# Fitting a helical minibinder to the strands of a MaoC-like domain

A protein surface made of strands offers few deep pockets, and this one mixed small nonpolar patches with arginines and acidic residues. A binder had to cover those patches while accommodating the charged groups beside them. The target was a MaoC-like domain-containing protein from Streptomyces, and the binder was an 89-residue minibinder.

Target sequence: MGAVKYWEDLAHAPVRRFGPVVFGSALLDQLLDLMGEKHPVHDSDDFARGTDRRRRIVPGGFIHSITSGWVVQHGSPAAVVGMRRLGWDFVRPLYPDTPFWFTTATDRAEEIDDRIGLVETTRRVFDENDRTYAIGRMSVVLLRHAAQRNAATGRVQ

Starting binder: MVTVAELEEVVEGESDELQDFVYLLISAENFDGELDRREVFNLARNHLGIEDEEDVEELLEAAIEVIERHADGSESLEEFKEQIRRVLE

Co-folded model of the target and the binder:
């Protein structure tokens, strides 16, 4: 786990690439049970084989959570004040036990005041052939590094 | 709003690069309600590795052409096409 990233760090950061990530079938079972999300398309391979998808699929919300955890564990956590908006577009079904990768980058960055700033980021989830499965976008408020230094010295910048 | 099902049909048979670019565009439009030129070029660079502005413009033109072939009677696809055209202006 790397050092905490502030608004200034993410506003200027290059694209980051993560993976391979494998979302295992056993983990899917545990999460479906824990969350109470028992839709047959996610919970039953026999039911899913009766659809045009052929296998049960990973719920989209789990894709967001797993990629977020991956960034924290294999990259750096951000000094998040709060997420303002989250959106995902799922273009191909993701199956458990199949590796995937994702890129993340800041598309926009905006100062709000001397303590906080906004970033808008995009995650693209793809397979080993670089084919896109999902695209997530999020708007997040982060602490500014300058405000942390000024608060520690008793000054506001 | 353009659905994923509509776009799947629109880009079927096109190169992976064009398909992925169209998906990035609709994701941005759905999230922001509009397309911003700087953001579009950032998306192409950051997620598709396309840094040359002329190459991005060629993809934008290809996206317009593909959408136009499938826009028959769909107001949402016409609006999406118009948003893309404005990025080229």
């Amino acid at each position: 786990m790397g050092a905490v990233k502030y608004w200034e760090d993410l506003a200027h950061a290059p694209v980051r690439r993560f993976g391979p990530v494998v979302f295992g079938s056993a983990l899917l079972d545990q999460l479906l049970d824990l969350m109470g999300e028992k839709h047959p398309v996610h919970d039953s391979d026999d039911f899913a084989r009766g659809t045009d998808r052929r296998r049960r699929i990973v719920p989209g919300g789990f894709i967001h959570s797993i990629t977020s955890g991956w960034v924290v564990q294999h990259g750096s956590p951000a000094a998040v004040v709060g997420m303002r908006r989250l959106g995902w577009d799922f273009v191909r079904p993701l199956y458990p036990d199949t590796p995937f990768w994702f890129t993340t980058a800041t598309d926009r960055a905006e100062e709000i005041d001397d303590r906080i700033g906004l970033v808008e980021t995009t995650r693209r989830v793809f397979d080993e052939n670089d084919r896109t499965y999902a695209i997530g976008r999020m708007s997040v408020v982060l602490l500014r590094h300058a405000a942390q230094r000024n608060a520690a010295t008793g000054r506001v910048q | 709003m353009v659905t994923v099902a509509e776009l799947e049909e629109v880009v079927e048979g096109e190169s992976d690069e064009l398909q992925d670019f169209v998906y990035l565009l609709i994701s941005a439009e759905n999230f922001d309600g509009e397309l911003d030129r700087r953001e579009v070029f950032n998306l192409a660079r950051n997620h598709l590795g396309i840094e040359d502005e002329e190459d991005v413009e060629e993809l934008l033109e290809a996206a317009i052409e593909v959408i136009e072939r499938h826009a028959d009677g769909s107001e949402s696809l016409e609006e999406f096409k118009e948003q893309i055209r404005r990025v080229l202006e």

The binder met the site mainly through helices 2 and 3, with Val4 of helix 1 joining Tyr23 against the target's Val91. Each step tested one mutation on the reference, the best design up to that point. All structures and changes in binding described here were computed, not measured.

## Step 1: Asn46→Leu

Asn46→Leu, in helix 3, was predicted to be strongly deleterious. Asparagine had rested against the target's Val15 and Ala105, seemingly suitable neighbours for a nonpolar residue of similar size. With leucine, however, the binder could not be placed reliably, so no new contacts could explain the loss.

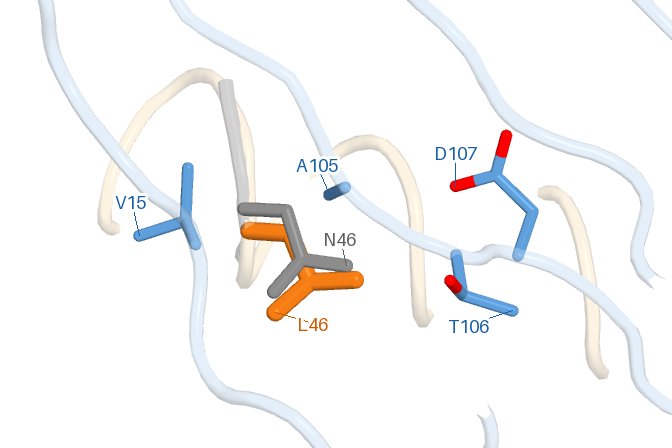
Asn46→Leu near Val15, Ala105, Thr106 and Asp107, with the old side chain in gray, the new one in orange and the target's residues in blue. In every panel, a dashed line is a polar contact in that particular model; the discussion ignores those that don't recur across predictions.

## Step 2: Gln19→Met

Gln19→Met, in helix 2, was neutral in the prediction. Both side chains only grazed the target's Arg92, so exchanging an amide for a thioether probably had little to act on.

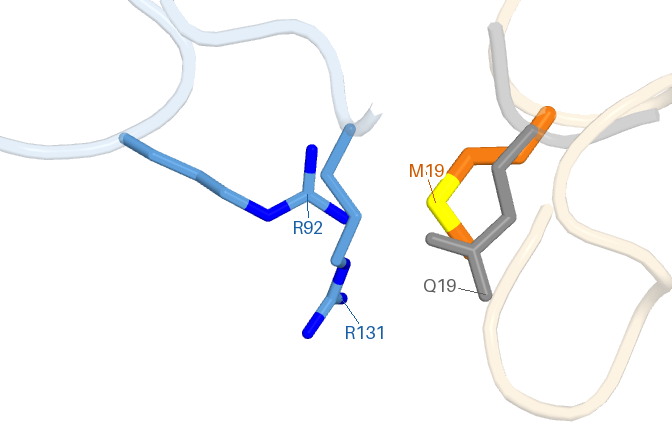
Gln19→Met with the target's Arg92 and Arg131.

## Step 3: Asp20→Leu

Asp20→Leu, also in helix 2, left predicted binding about the same. Aspartate had formed a salt bridge with the target's Arg124 and a hydrogen bond to Thr132, whereas leucine simply lay against Arg124. Elsewhere, some packing was lost, while the binder's Asn46 and His47 gained hydrogen bonds to the target's Thr106 backbone and Asp107, respectively. These changes may have cancelled out.

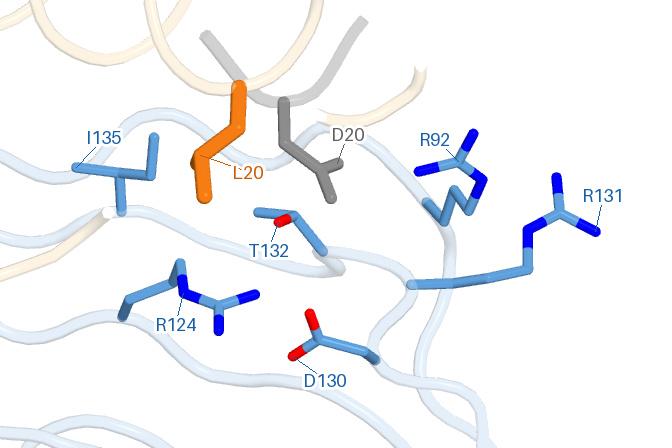
Asp20→Leu among target residues including Arg92, Arg124 and Thr132.

## Step 4: Leu24→Phe

Leu24→Phe came out behind in the prediction. From helix 2, leucine had packed against the target's Ile135, and the ring reached Thr122 and Arg124 as well. Touching more residues did not help, perhaps because a rigid ring fitted this space less comfortably than a branched chain.

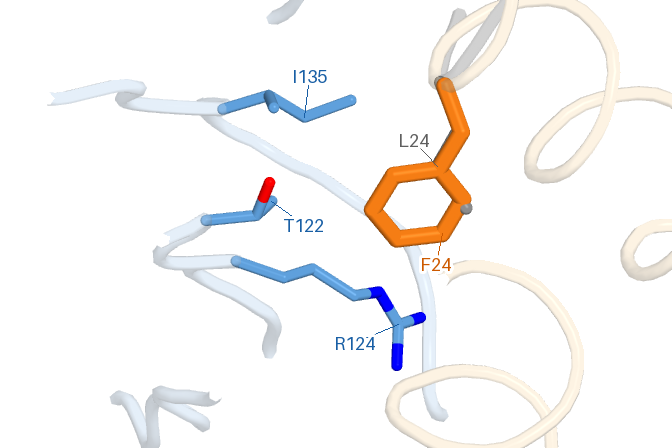
Leu24→Phe with the target's Thr122, Arg124 and Ile135.

## Step 5: Leu43→Tyr

Leu43→Tyr, in helix 3, was predicted to weaken binding greatly. Leucine had sat against the target's Asp107 and Thr122. Tyrosine kept Asp107 and reached Arg137, making a hydrogen bond there, but gave up Thr122, and the binder's Phe31 lost touch with the target's Ser139. The larger side chain may have disturbed a close fit that its hydrogen bond could not replace.

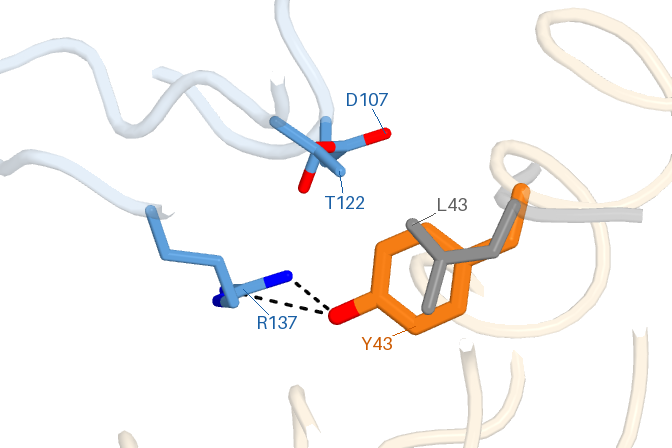
Leu43→Tyr with the target's Asp107, Thr122 and Arg137.

## Step 6: Phe31→Gly

With Phe31→Gly, in helix 2, the design fell far behind in the prediction. Phenylalanine had covered the target's Arg85, Leu86, Gly87, Glu120, Arg137, Met138 and Ser139, and its backbone had hydrogen-bonded to Arg85. Glycine merely brushed the two arginines, and a new salt bridge from the binder's Asp16 to the target's Arg131 did not compensate. Uncovering this broad patch was the likely cost, and glycine may also have loosened the helix.

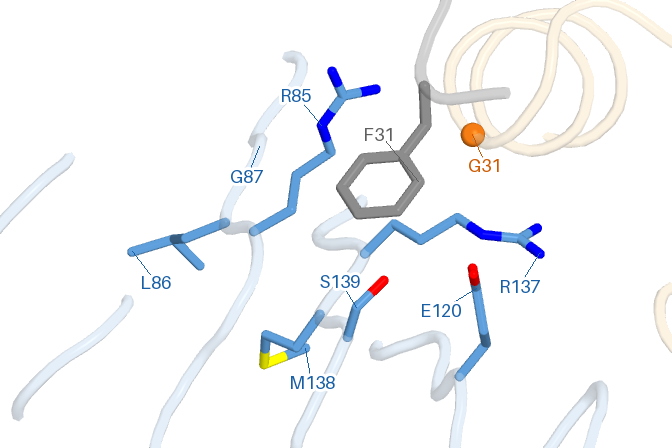
Phe31→Gly beside the target's Arg85 to Gly87, Glu120 and Arg137 to Ser139.

## Step 7: Ile26→Met

Ile26→Met was predicted to be beneficial and became the reference. Isoleucine, in helix 2, had made no consistent contact with the target, while methionine lay against the target's Asp89. Its longer, unbranched chain probably let it reach surface that isoleucine could not.

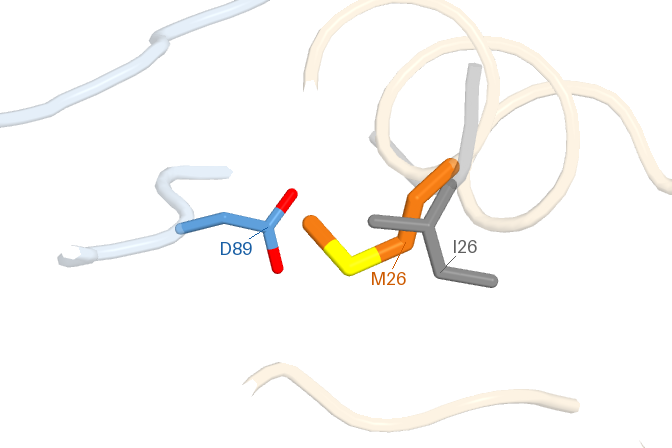
Ile26→Met with the target's Asp89.

## Step 8: Asn46→Met

Asn46→Met was predicted to weaken binding sharply. Methionine kept asparagine's contact with the target's Ala105 but not with Val15. The binder also lost a salt bridge from Glu39 to the target's Arg108, and the packing of His47 against the target's Thr104. Helix 3 may have sat less well without the short polar side chain.

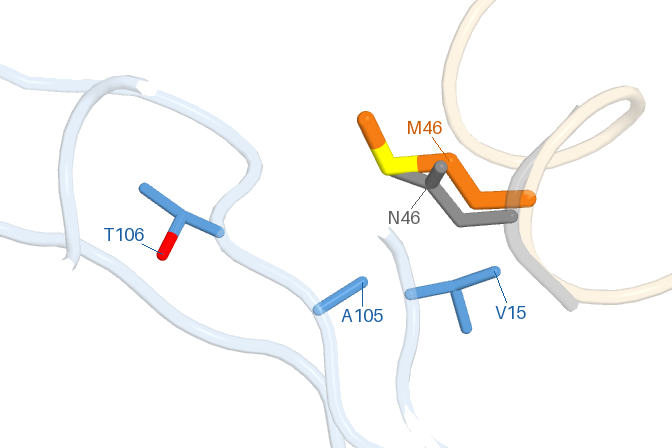
Asn46→Met with the target's Val15, Ala105 and Thr106.

## Step 9: Arg38→Ser

Arg38→Ser, in helix 3, made no appreciable difference to predicted binding. The binder's arginine had only skimmed the target's Arg108, and serine made no lasting contact. Removing a positive charge near another might have helped, but the two were probably too loosely associated to matter.

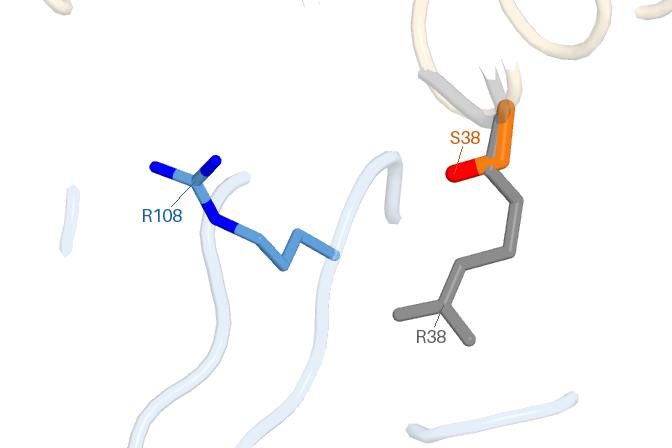
Arg38→Ser with the target's Arg108.

## Step 10: Asp20→Glu

Asp20→Glu was predicted to be neutral. Glutamate preserved the salt bridge to the target's Arg124 and the hydrogen bonds to Thr132, added a salt bridge to Arg92, and packed against Arg131 and Thr132. Meanwhile, the binder's Gln19 lost a hydrogen bond to the target's Arg92, and Phe31 lost contact with the target's Ser139. Since leucine had also been tolerated, charge pairing here seemed to bring little net benefit.

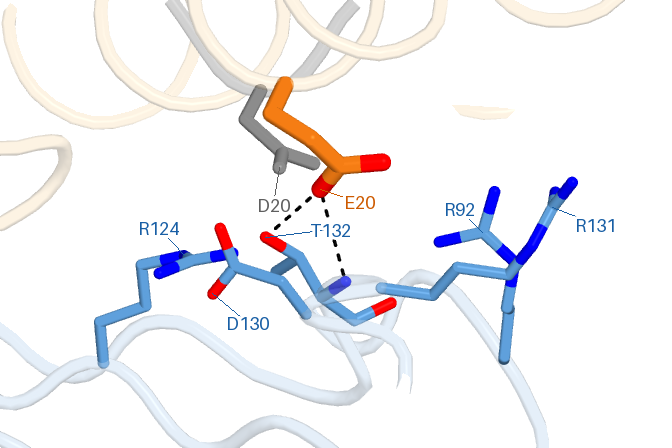
Asp20→Glu among target residues including Arg92, Arg124, Arg131 and Thr132.

## Step 11: Asn46→Val

The prediction put Asn46→Val far behind the reference. Asparagine's fit against the target's Val15 and Ala105 gave way to a complex with no dependable arrangement. Branched, long and small nonpolar replacements had now all fared badly, suggesting that the amide's polarity or shape mattered, although the contacts did not reveal how.

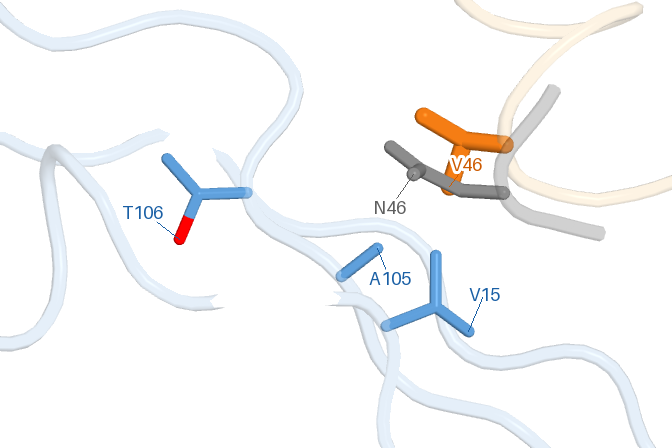
Asn46→Val with the target's Val15, Ala105 and Thr106.

## Step 12: Phe31→Trp

Phe31→Trp was predicted to strengthen binding and joined Met26 in the reference. Tryptophan retained the backbone hydrogen bond to the target's Arg85 and the packing against Arg85, Leu86, Arg137 and Met138. It gave up Gly87 and Ser139 but hydrogen-bonded to Glu120. Its indole NH can donate a hydrogen bond, which phenylalanine's ring cannot, and this plausibly explained the gain. Elsewhere, the binder's Ser27 lost its hydrogen bond to the target's Asp89, while Glu39 stopped packing on the target's Asp107 and no longer lay near the like-charged Glu120.

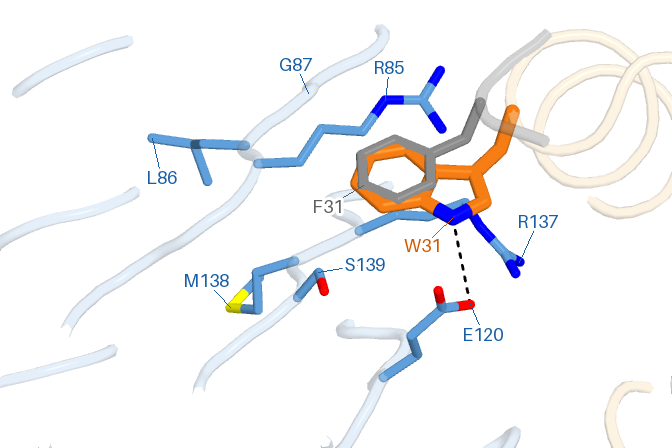
Phe31→Trp among target residues including Arg85, Leu86, Glu120, Arg137 and Met138.

## Step 13: Leu48→Phe

Leu48→Phe, in helix 3, came out ahead in the prediction and was carried forward. Both residues packed against the target's Arg124, and the binder's Asp32 lost a salt bridge to the target's Arg108, so the contacts alone did not explain the gain. An aromatic face can interact favorably with arginine's flat, positive guanidinium group, which may have made phenylalanine the better partner.

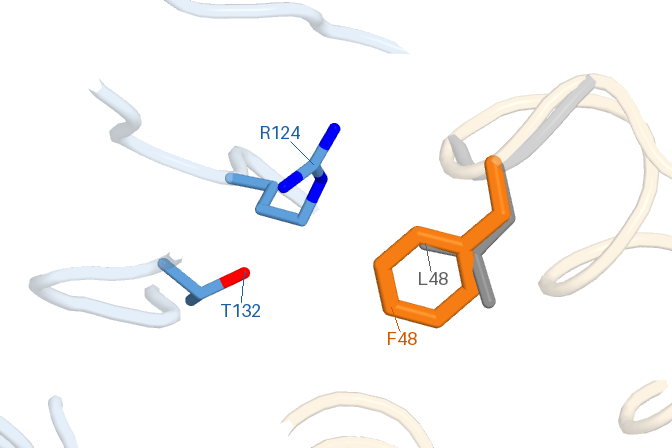
Leu48→Phe with the target's Arg124 and Thr132.

## Step 14: Asp32→Trp

Asp32→Trp, in helix 2, came out level with the reference in the prediction. Aspartate had sat near the target's negative Glu120. Tryptophan hydrogen-bonded to it instead and lay against Asp107, Arg108 and Arg137. The binder's Glu39 moved away from the target's Asp107 and switched its salt bridge from Arg137 to Arg108. Despite looking more favorable, these contacts brought no net gain, for no evident reason.

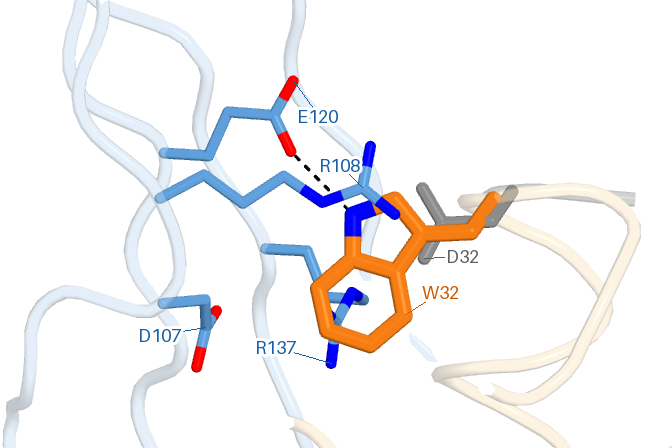
Asp32→Trp with the target's Asp107, Arg108, Glu120 and Arg137.

## Step 15: Glu39→Gln

For Glu39→Gln, in helix 3, predicted binding was essentially unchanged. Glutamate had paired with the target's Arg137 while lying close to the negative Asp107. Uncharged glutamine only brushed Asp107, so an attraction and a repulsion disappeared together and may have offset each other.

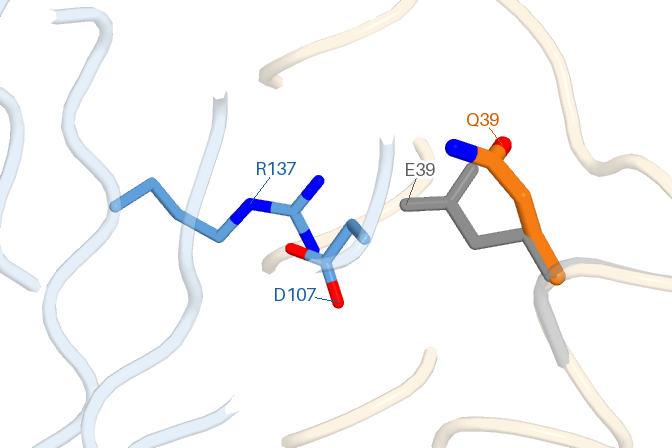
Glu39→Gln with the target's Asp107 and Arg137.

## Step 16: Glu39→Asp

Glu39→Asp was also predicted to be neutral. Aspartate kept the charge but, being shorter, lost the salt bridge to the target's Arg137 and made only glancing contact with Asp107. As with glutamine, withdrawing from both charges appeared to cost little.

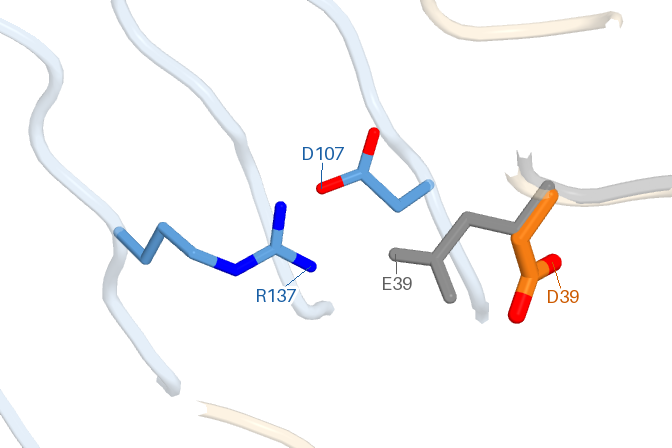
Glu39→Asp with the target's Asp107 and Arg137.

## Step 17: Leu24→Phe

Leu24→Phe, now tested alongside Met26, Trp31 and Phe48, was again predicted to be deleterious. The ring added the target's Arg124 to leucine's contact with Ile135, and the binder's Ser27 regained its hydrogen bond to the target's Asp89. However, the binder's Phe48 lost Arg124, and His47 lost the target's Thr104. Competition between the two phenylalanines could not explain the earlier loss in step 4, so excess bulk at position 24 remained the simpler inference.

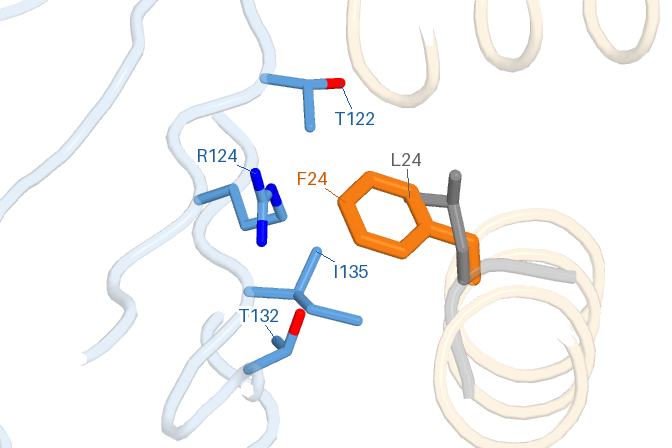
Leu24→Phe with the target's Thr122, Arg124, Thr132 and Ile135.

## The resulting design

The best design carried Ile26→Met, Phe31→Trp and Leu48→Phe. It came out far ahead of the starting binder in the prediction, and its interface was modelled with confidence.

Final binder: MVTVAELEEVVEGESDELQDFVYLLMSAENWDGELDRREVFNLARNHFGIEDEEDVEELLEAAIEVIERHADGSESLEEFKEQIRRVLE

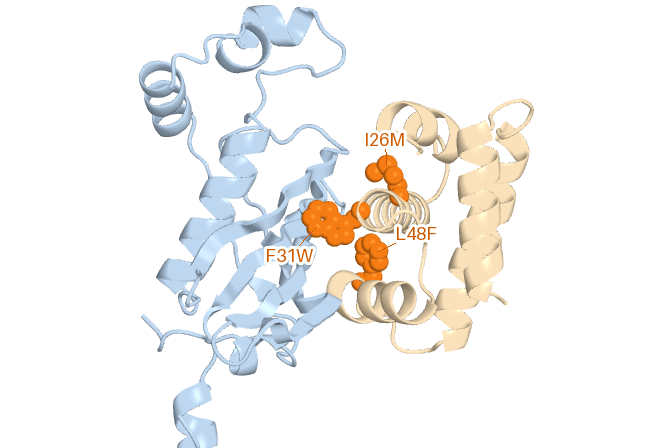
The final complex, with the target in pale blue, the binder in pale orange and the side chains that differ from the start as orange spheres.

## What this target wanted from a binder

The predictions favored a large aromatic residue at binder position 31, covering the target's Arg85, Leu86, Arg137 and Met138, with tryptophan also able to hydrogen-bond to Glu120. They favored a flexible methionine at 26, reaching the target's Asp89, and phenylalanine at 48, against the target's Arg124.

They also favored keeping the binder's Leu24 against the target's Ile135, Leu43 against Thr122, and Asn46 beside Val15 and Ala105. The binder's Val4, Tyr23, Ser27 and His47 contributed contacts too, but were never varied. Binder positions 19, 20, 32, 38 and 39 tolerated the replacements tried, even where salt bridges came or went.

The changes to avoid, on these predictions, were removing the side chain at 31, placing aromatic rings at 24 or 43, and making 46 nonpolar. Extra contacts alone were a poor guide, and the shape and chemistry of each side chain appeared to matter more.